# Designing a minibinder against ThiS

Our target is the sulfur carrier protein ThiS from Lolliginicoccus.

Target sequence: MSTTTTIEARVNGEWRAMPRGSTLHDLLGILGLPAKGIAIAARGDIVPADQWDSHTVEAGDAIEIVTAVQGG

Starting binder: DAEIERLVDRFGEFLASFFRSFEDIFRDPDAPDSEVRLVARIMLRAFARRGISRRDVLEILDLLRPHMSESFFRRLRSALERQ

The predicted pose of the binder on its target:
Amino acid sequence: MSTTTTIEARVNGEWRAMPRGSTLHDLLGILGLPAKGIAIAARGDIVPADQWDSHTVEAGDAIEIVTAVQGG
Amino acid sequence: DAEIERLVDRFGEFLASFFRSFEDIFRDPDAPDSEVRLVARIMLRAFARRGISRRDVLEILDLLRPHMSESFFRRLRSALERQ
Repeated sequence: MSTTTTIEARVNGEWRAMPRGSTLHDLLGILGLPAKGIAIAARGDIVPADQWDSHTVEAGDAIEIVTAVQGG
Repeated sequence: DAEIERLVDRFGEFLASFFRSFEDIFRDPDAPDSEVRLVARIMLRAFARRGISRRDVLEILDLLRPHMSESFFRRLRSALERQ
């Protein structure tokens, strides 16, 4: 049974596995990152925060995440 | 100035959205150099998709200086010039 197939996307240059169908919002949860103080670019363009809940990550995507949060 | 006004007229929604996305990041005086370089890369790519040249990006950045930490502004400007 393969109903929970994972995909891989490149996040800040490193391959990361996640469930197929994960959104950018889900990805932040997987990475343990807060939604505050973060910018995300996907496929070479910025994705505004109000779109993260509906933006599905596709296999092979290049995702860049920038955060202002230091330490912790 | 007339060129900047045309860019704002044409791309105002994109510019506002871009700066809103980076608002907290631009004010971080302690961002690592790797993060500053990443911001520069994202900015140049996103602006290039809209036909906004590196020269125009630098002019827009200069107008946004009061909204950034001084450290971030100087380091981002330098990174944009090297790209």

Every structure and binding outcome here is computed, not measured.

## Round 1

Adding p.Ala31Val/p.Glu35Gln/p.Ile42Val to the binder should make binding much weaker. In helix 2, Gln35 trades contact with target Val66 for Gln70 and a hydrogen bond to the Thr67 backbone. Our smaller Val42 keeps target Ala41 and Glu64 and adds Ile46, while our loop residue Val31 grazes target Ala68.

Elsewhere, despite some new contacts, our Ile25 loses target Ala39, and our Arg45 loses its salt bridge to target Glu64. Those losses may outweigh the gains. The starting design remains the incumbent, the best so far, on which we build.

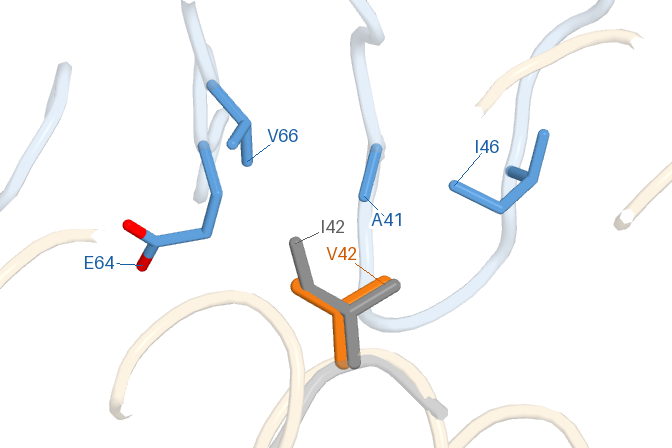
Here is p.Ile42Val, with the old side chain gray, the new one orange, and target Ala41, Ile46, Glu64 and Val66 blue. Here and below, any dashes link polar atoms that lie close in one sampled model; only those that persist from model to model count as bonds in the text.

## Round 2

Looking at p.Ser21Thr/p.Phe22Tyr/p.Val39Leu, the predicted verdict is strongly unfavorable. In the incumbent, Ser21 rests against target Ile46, Phe22 covers target Ala39, Ile46 and Val66, and Val39 meets that same valine. The variant cannot be placed reliably, so its contacts are unknown. All three replacements add bulk, and tyrosine brings a hydroxyl to a greasy surface, so crowding or a buried polar group could be responsible.

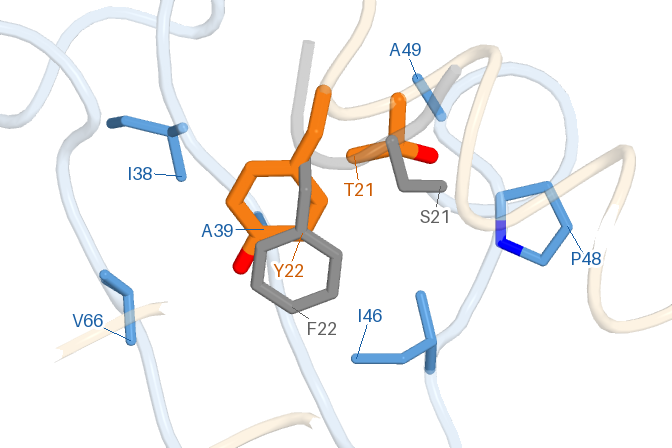
We see p.Phe22Tyr/p.Ser21Thr with target Ala39, Ile46 and Val66.

## Round 3

With p.Phe14Arg/p.Asp24Thr/p.Ile25Ser in place, the binder is predicted to underperform the incumbent badly. Before these helix 1 changes, Phe14 skims target Asp45 and Ile46, Asp24 lies against target Gly37, and Ile25 spans target Ile38, Ala39, Val66 and Ala68. We get no trustworthy complex afterward, but a small, polar serine seems a poor cover for that hydrophobic patch.

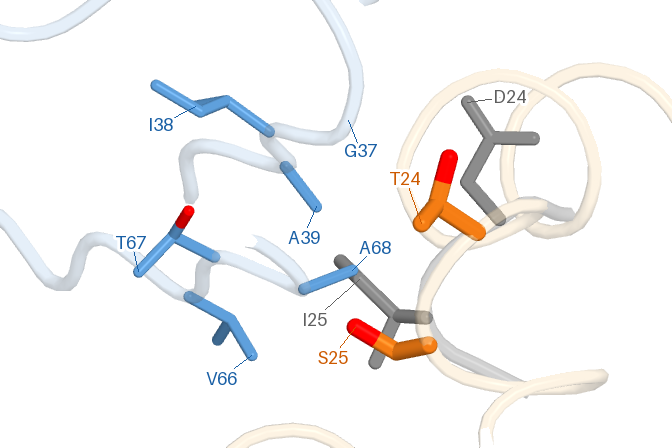
The variant is laid onto the earlier pose, showing p.Ile25Ser/p.Asp24Thr near target Gly37, Ile38, Val66 and Ala68.

## Round 4

Next we flag p.Glu3Ala/p.Glu5Arg/p.Asp28Asn, predicted to bind more tightly than the incumbent. Binder positions 3 and 5 make no lasting contact before or after. In our loop, Asp28 brushes target Ala68 and Gln70, whereas Asn28 brushes Ala68 and Val69. Our Ile42 gains target Ile46, while our Ser21, Phe22 and Ile25 lose some packing.

These contacts hardly explain the gain. Each replacement removes a negative charge, which might help against an acidic target. All three carry forward.

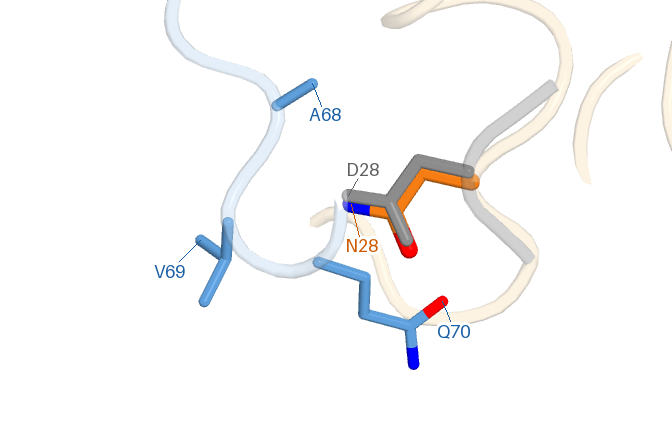
This is p.Asp28Asn beside target Ala68, Val69 and Gln70.

## Round 5

Introducing p.Phe22Tyr/p.Ile25Leu/p.Arg45Met sharply lowers predicted affinity. In the new incumbent, Phe22 contacts target Ala39 and Ile46, Ile25 contacts target Ala39, Val66 and Ala68, and Arg45 only just reaches target Gly44 and Glu64. The variant's position is uncertain. Tyrosine is again a suspect, though leucine's different branching could also spoil the fit.

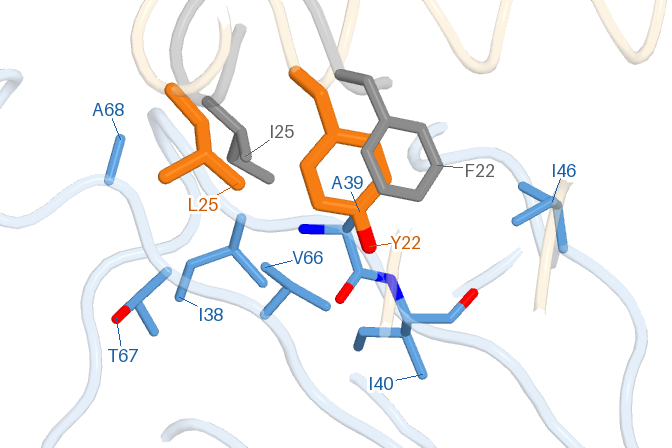
Overlaid on the earlier pose, p.Phe22Tyr/p.Ile25Leu appears with target Ala39, Ile46, Val66 and Ala68.

## Round 6

The binder with p.Asp24Pro/p.Leu38Val/p.Ile42Val should bind far less avidly than the incumbent. Beforehand, our Asp24 sits against target Gly37 and forms a salt bridge with Lys36. Our Leu38 covers target Glu64 and Val66, and our Ile42 covers target Ala41 and Ile46. Without a dependable new complex, we can only infer that proline removes the charge pairing and may distort helix 1, while the valines shorten helix 2's reach.

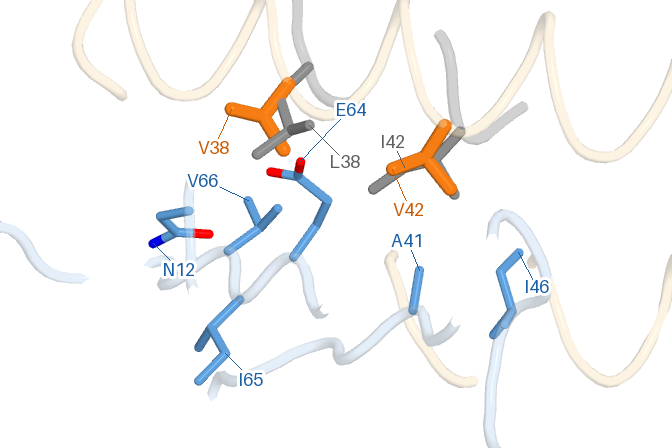
We see p.Ile42Val/p.Leu38Val with target Ala41, Ile46, Glu64 and Val66.

## Round 7

Adding p.Phe19Val/p.Ala31Val/p.Glu59Ala should make binding tighter. Binder positions 19 and 59, in helices 1 and 3, have no persistent target partner either way. In the loop, Val31 lightly meets target Thr67 and Ala68, where alanine has no regular contact. Our Asp24 also gains a hydrogen bond to the target's Gly37 backbone, and our Ile25 regains target Ile38.

The larger loop residue may help seat this region, but we cannot divide the credit. All three replacements enter the incumbent.

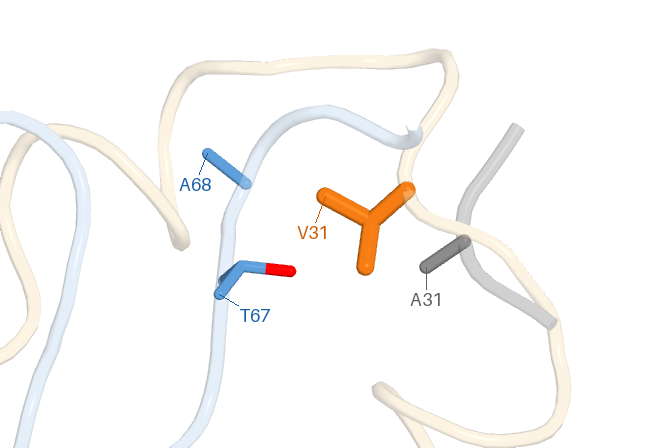
Here is p.Ala31Val beside target Thr67 and Ala68.

## Round 8

Looking at p.Val31Ser/p.Arg45Lys/p.Arg49Asp, the computed verdict is heavily unfavorable. Ser31 gives up valine's light contacts, while Lys45 settles against target Gly44. Now consider the charges. Our Arg49 lies against target Asp45 and forms a salt bridge with it, whereas Asp49 merely grazes target Arg43. Turning an attraction into a possible repulsion is a plausible cause.

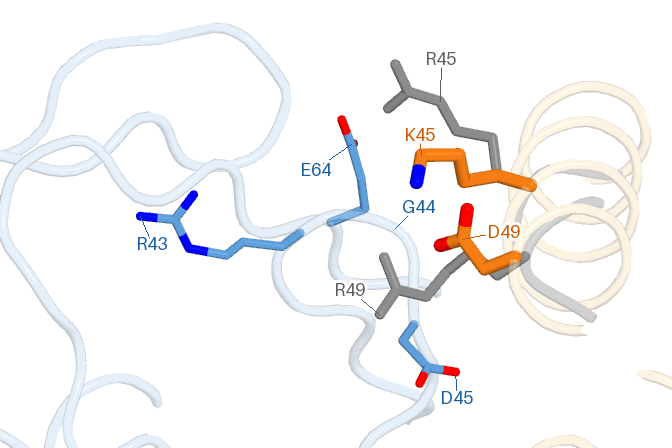
This view shows p.Arg49Asp/p.Arg45Lys with target Arg43, Gly44, Asp45 and Glu64.

## Round 9

With p.Ser34Met/p.Leu38Ile/p.Arg50Ile in place, predicted binding falls far short of the incumbent's. Along the incumbent's helix 2, Ser34 has no stable partner, Leu38 lies over target Glu64 and Val66, and Arg50 pairs with target Asp45. No reliable arrangement emerges for the variant. Isoleucine cannot supply Arg50's salt bridge, and branching nearer the backbone at position 38 may disturb packing.

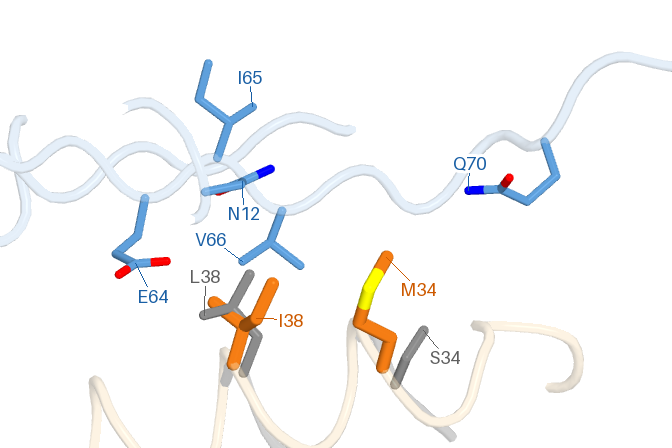
We see p.Leu38Ile/p.Ser34Met with target Glu64, Val66 and Gln70.

## Round 10

We flag p.Ile25Ala/p.Asn28Lys/p.Val31Ile as much looser than the incumbent in the prediction. By now, our Asn28 hydrogen-bonds to the backbone of target Ala68, a residue that our Ile25 and, faintly, Val31 also touch. The variant's contacts are unresolved. Alanine would probably leave much of Ile25's hydrophobic patch uncovered, and a long, flexible lysine may not reproduce asparagine's bond.

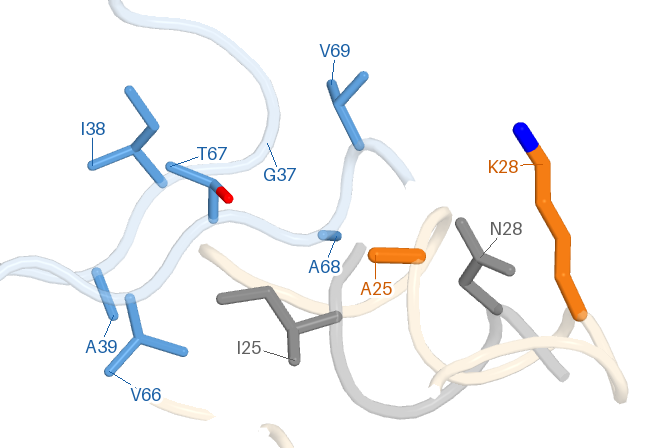
Here is p.Ile25Ala/p.Asn28Lys near target Ile38, Ala39, Val66 and Ala68.

## Round 11

Introducing p.Asp24Gln/p.Ile25Val/p.Arg41Ala greatly reduces modelled affinity. Gln24 preserves aspartate's hydrogen bond to the target's Gly37 backbone. Val25, just one carbon smaller than isoleucine, keeps target Val66 and Ala68 but loses Ile38 and Ala39. Removing our Arg41 also removes its salt bridge to target Glu64. Either loss, or both, could account for the drop.

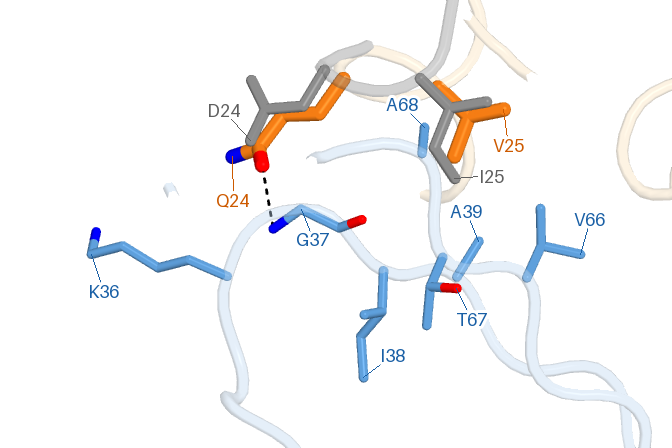
This is p.Ile25Val/p.Asp24Gln with target Gly37, Ile38, Ala39 and Val66.

## Round 12

The binder with p.Ala3Glu/p.Asn28Asp/p.Val31Ala should bind much less avidly than the incumbent. Each replacement restores a starting residue. Glu3 stays off the interface, Ala31 loses the light touch on target Thr67 and Ala68, and Asp28 loses the hydrogen bond to the target's Ala68 backbone.

Asparagine's side chain can donate a hydrogen bond, and charged aspartate's cannot. That suggests the loop matters, although the added negative charge may contribute too.

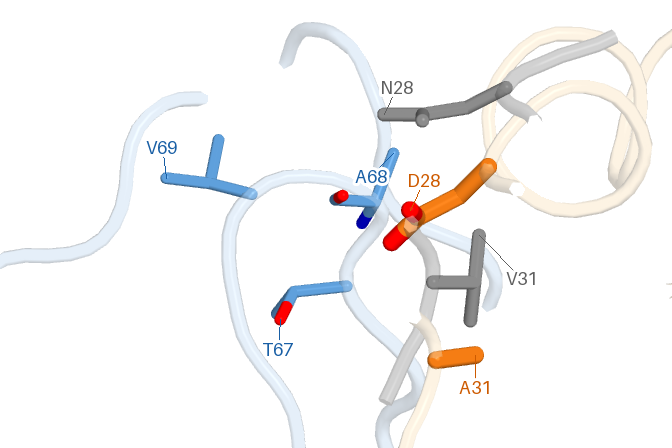
We see p.Asn28Asp/p.Val31Ala beside target Thr67, Ala68 and Val69.

## Round 13

Adding p.Val19Leu/p.Val31Leu/p.Glu35Gln should leave binding about the same. Position 19 still has no lasting target contact, Leu31 brushes target Thr67 and Ala68 as valine does, and Gln35 keeps glutamate's hydrogen bond to the target's Thr67 backbone. That bond apparently needs no charge. Our Phe14 and Ala46 gain contact with target Ile46, while our Asp24 loses its bond to target Gly37. The incumbent stays.

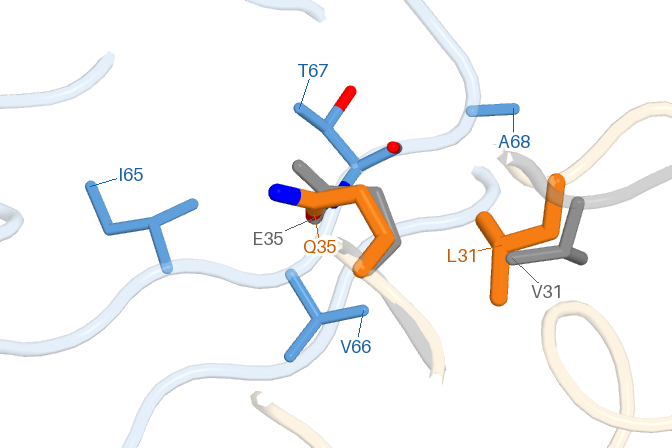
Here is p.Glu35Gln/p.Val31Leu with target Val66, Thr67 and Ala68.

## Round 14

Looking at p.Arg41Ser/p.Ala46Val/p.Arg49Glu, the predicted verdict is very unfavorable. Ser41 loses the salt bridge to target Glu64, and Glu49 exchanges the one to target Asp45 for a glancing contact with Gly44. Our Val46, like alanine, only skims the target's loop, now including Ile46. The lost charge pairs are the likeliest explanation, echoing rounds 8 and 11.

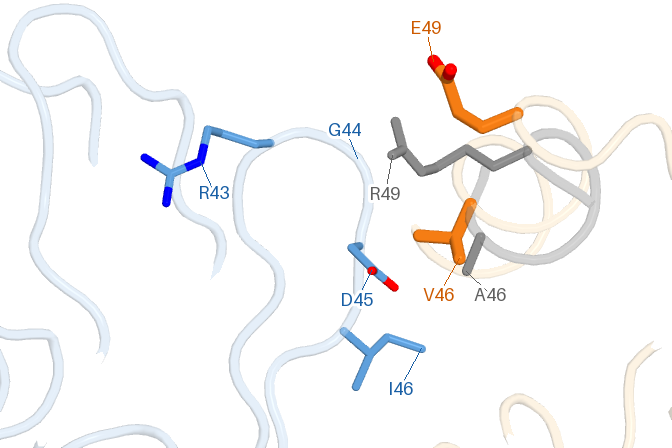
This view shows p.Arg49Glu/p.Ala46Val with target Arg43, Gly44, Asp45 and Ile46.

## Round 15

With p.Ile25Leu/p.Asn28Asp/p.Ile42Val in place, the binder is expected to trail the incumbent by a wide margin. Leu25 contacts target Val66, Thr67 and Ala68 but leaves Ile38 and Ala39, and Asp28 again loses the backbone hydrogen bond. Both changes could hurt.

Our Val42 keeps isoleucine's partners and adds target Ile46, so its contacts show no fault. Still, it is suspect, since its companions from round 1 have both appeared in designs that fare well enough.

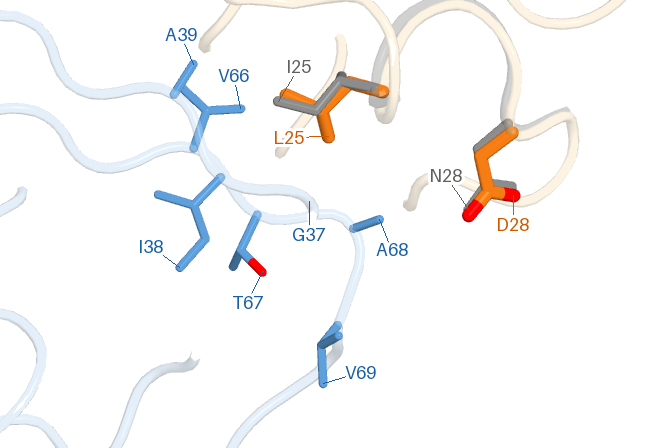
We see p.Ile25Leu/p.Asn28Asp near target Ile38, Ala39, Val66 and Ala68.

## Round 16

We flag p.Ile25Asn/p.Glu35Tyr/p.Leu38Asn, computed to bind far more loosely than the incumbent. Asn25 swaps hydrophobic packing for a hydrogen bond to the target's Gly37 backbone. Tyr35 lies along target Val66, Thr67 and Ala68 but forfeits glutamate's bond, and Asn38 retains only target Val66. Our Val39 and Ile42 also lose contacts. The new interactions seem unable to repay the cost of making this hydrophobic face polar.

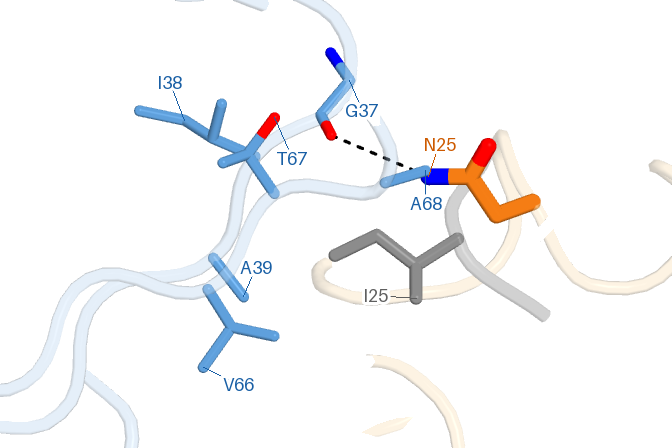
Here is p.Ile25Asn with target Gly37, Ile38, Ala39, Val66 and Ala68.

## What this target wants

The best design comes from round 7. It carries p.Glu3Ala/p.Glu5Arg/p.Phe19Val/p.Asp28Asn/p.Ala31Val/p.Glu59Ala, is predicted to bind better than the start, and has a confidently modelled interface.

Final binder: DAAIRRLVDRFGEFLASFVRSFEDIFRNPDVPDSEVRLVARIMLRAFARRGISRRDVLAILDLLRPHMSESFFRRLRSALERQ

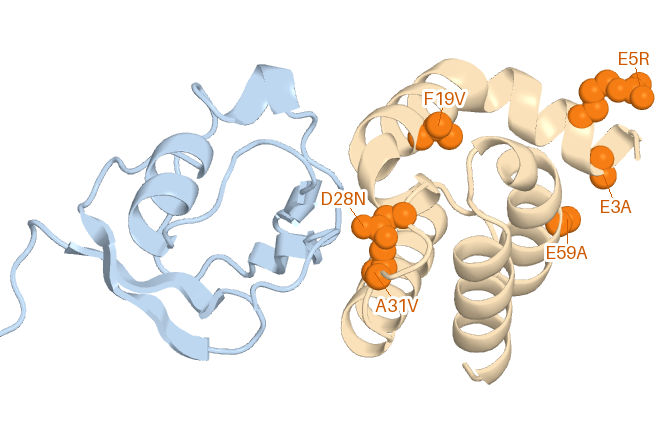
The whole final complex shows the target in pale blue and the binder in pale orange, with side chains that differ from the start as orange spheres.

Because replacements always come in threes, our lessons about single positions are inferences. First, the predictions favor a closely fitted hydrophobic center: binder Phe22, Ile25, Leu38, Val39 and Ile42 over target Ile38, Ala39, Ala41, Ile46, Val66 and Ala68. Shape seems to matter, since our Ile25 spans two target strands, and every variant replacing it fares far worse, even with leucine or valine.

Second, they favor positive charge along helix 2, with Arg41 facing target Glu64, and Arg49 and Arg50 facing target Asp45.

Third, they favor polar side chains that reach the target's backbone: binder Asp24 to Gly37, Asn28 to Ala68, and Glu35 or Gln35 to Thr67. Valine or leucine suits binder position 31 alongside them.

The predictions argue against shrinking the central side chains or making them polar, putting tyrosine at binder position 22, returning aspartate to position 28, and removing or reversing the charges that meet the target's acids.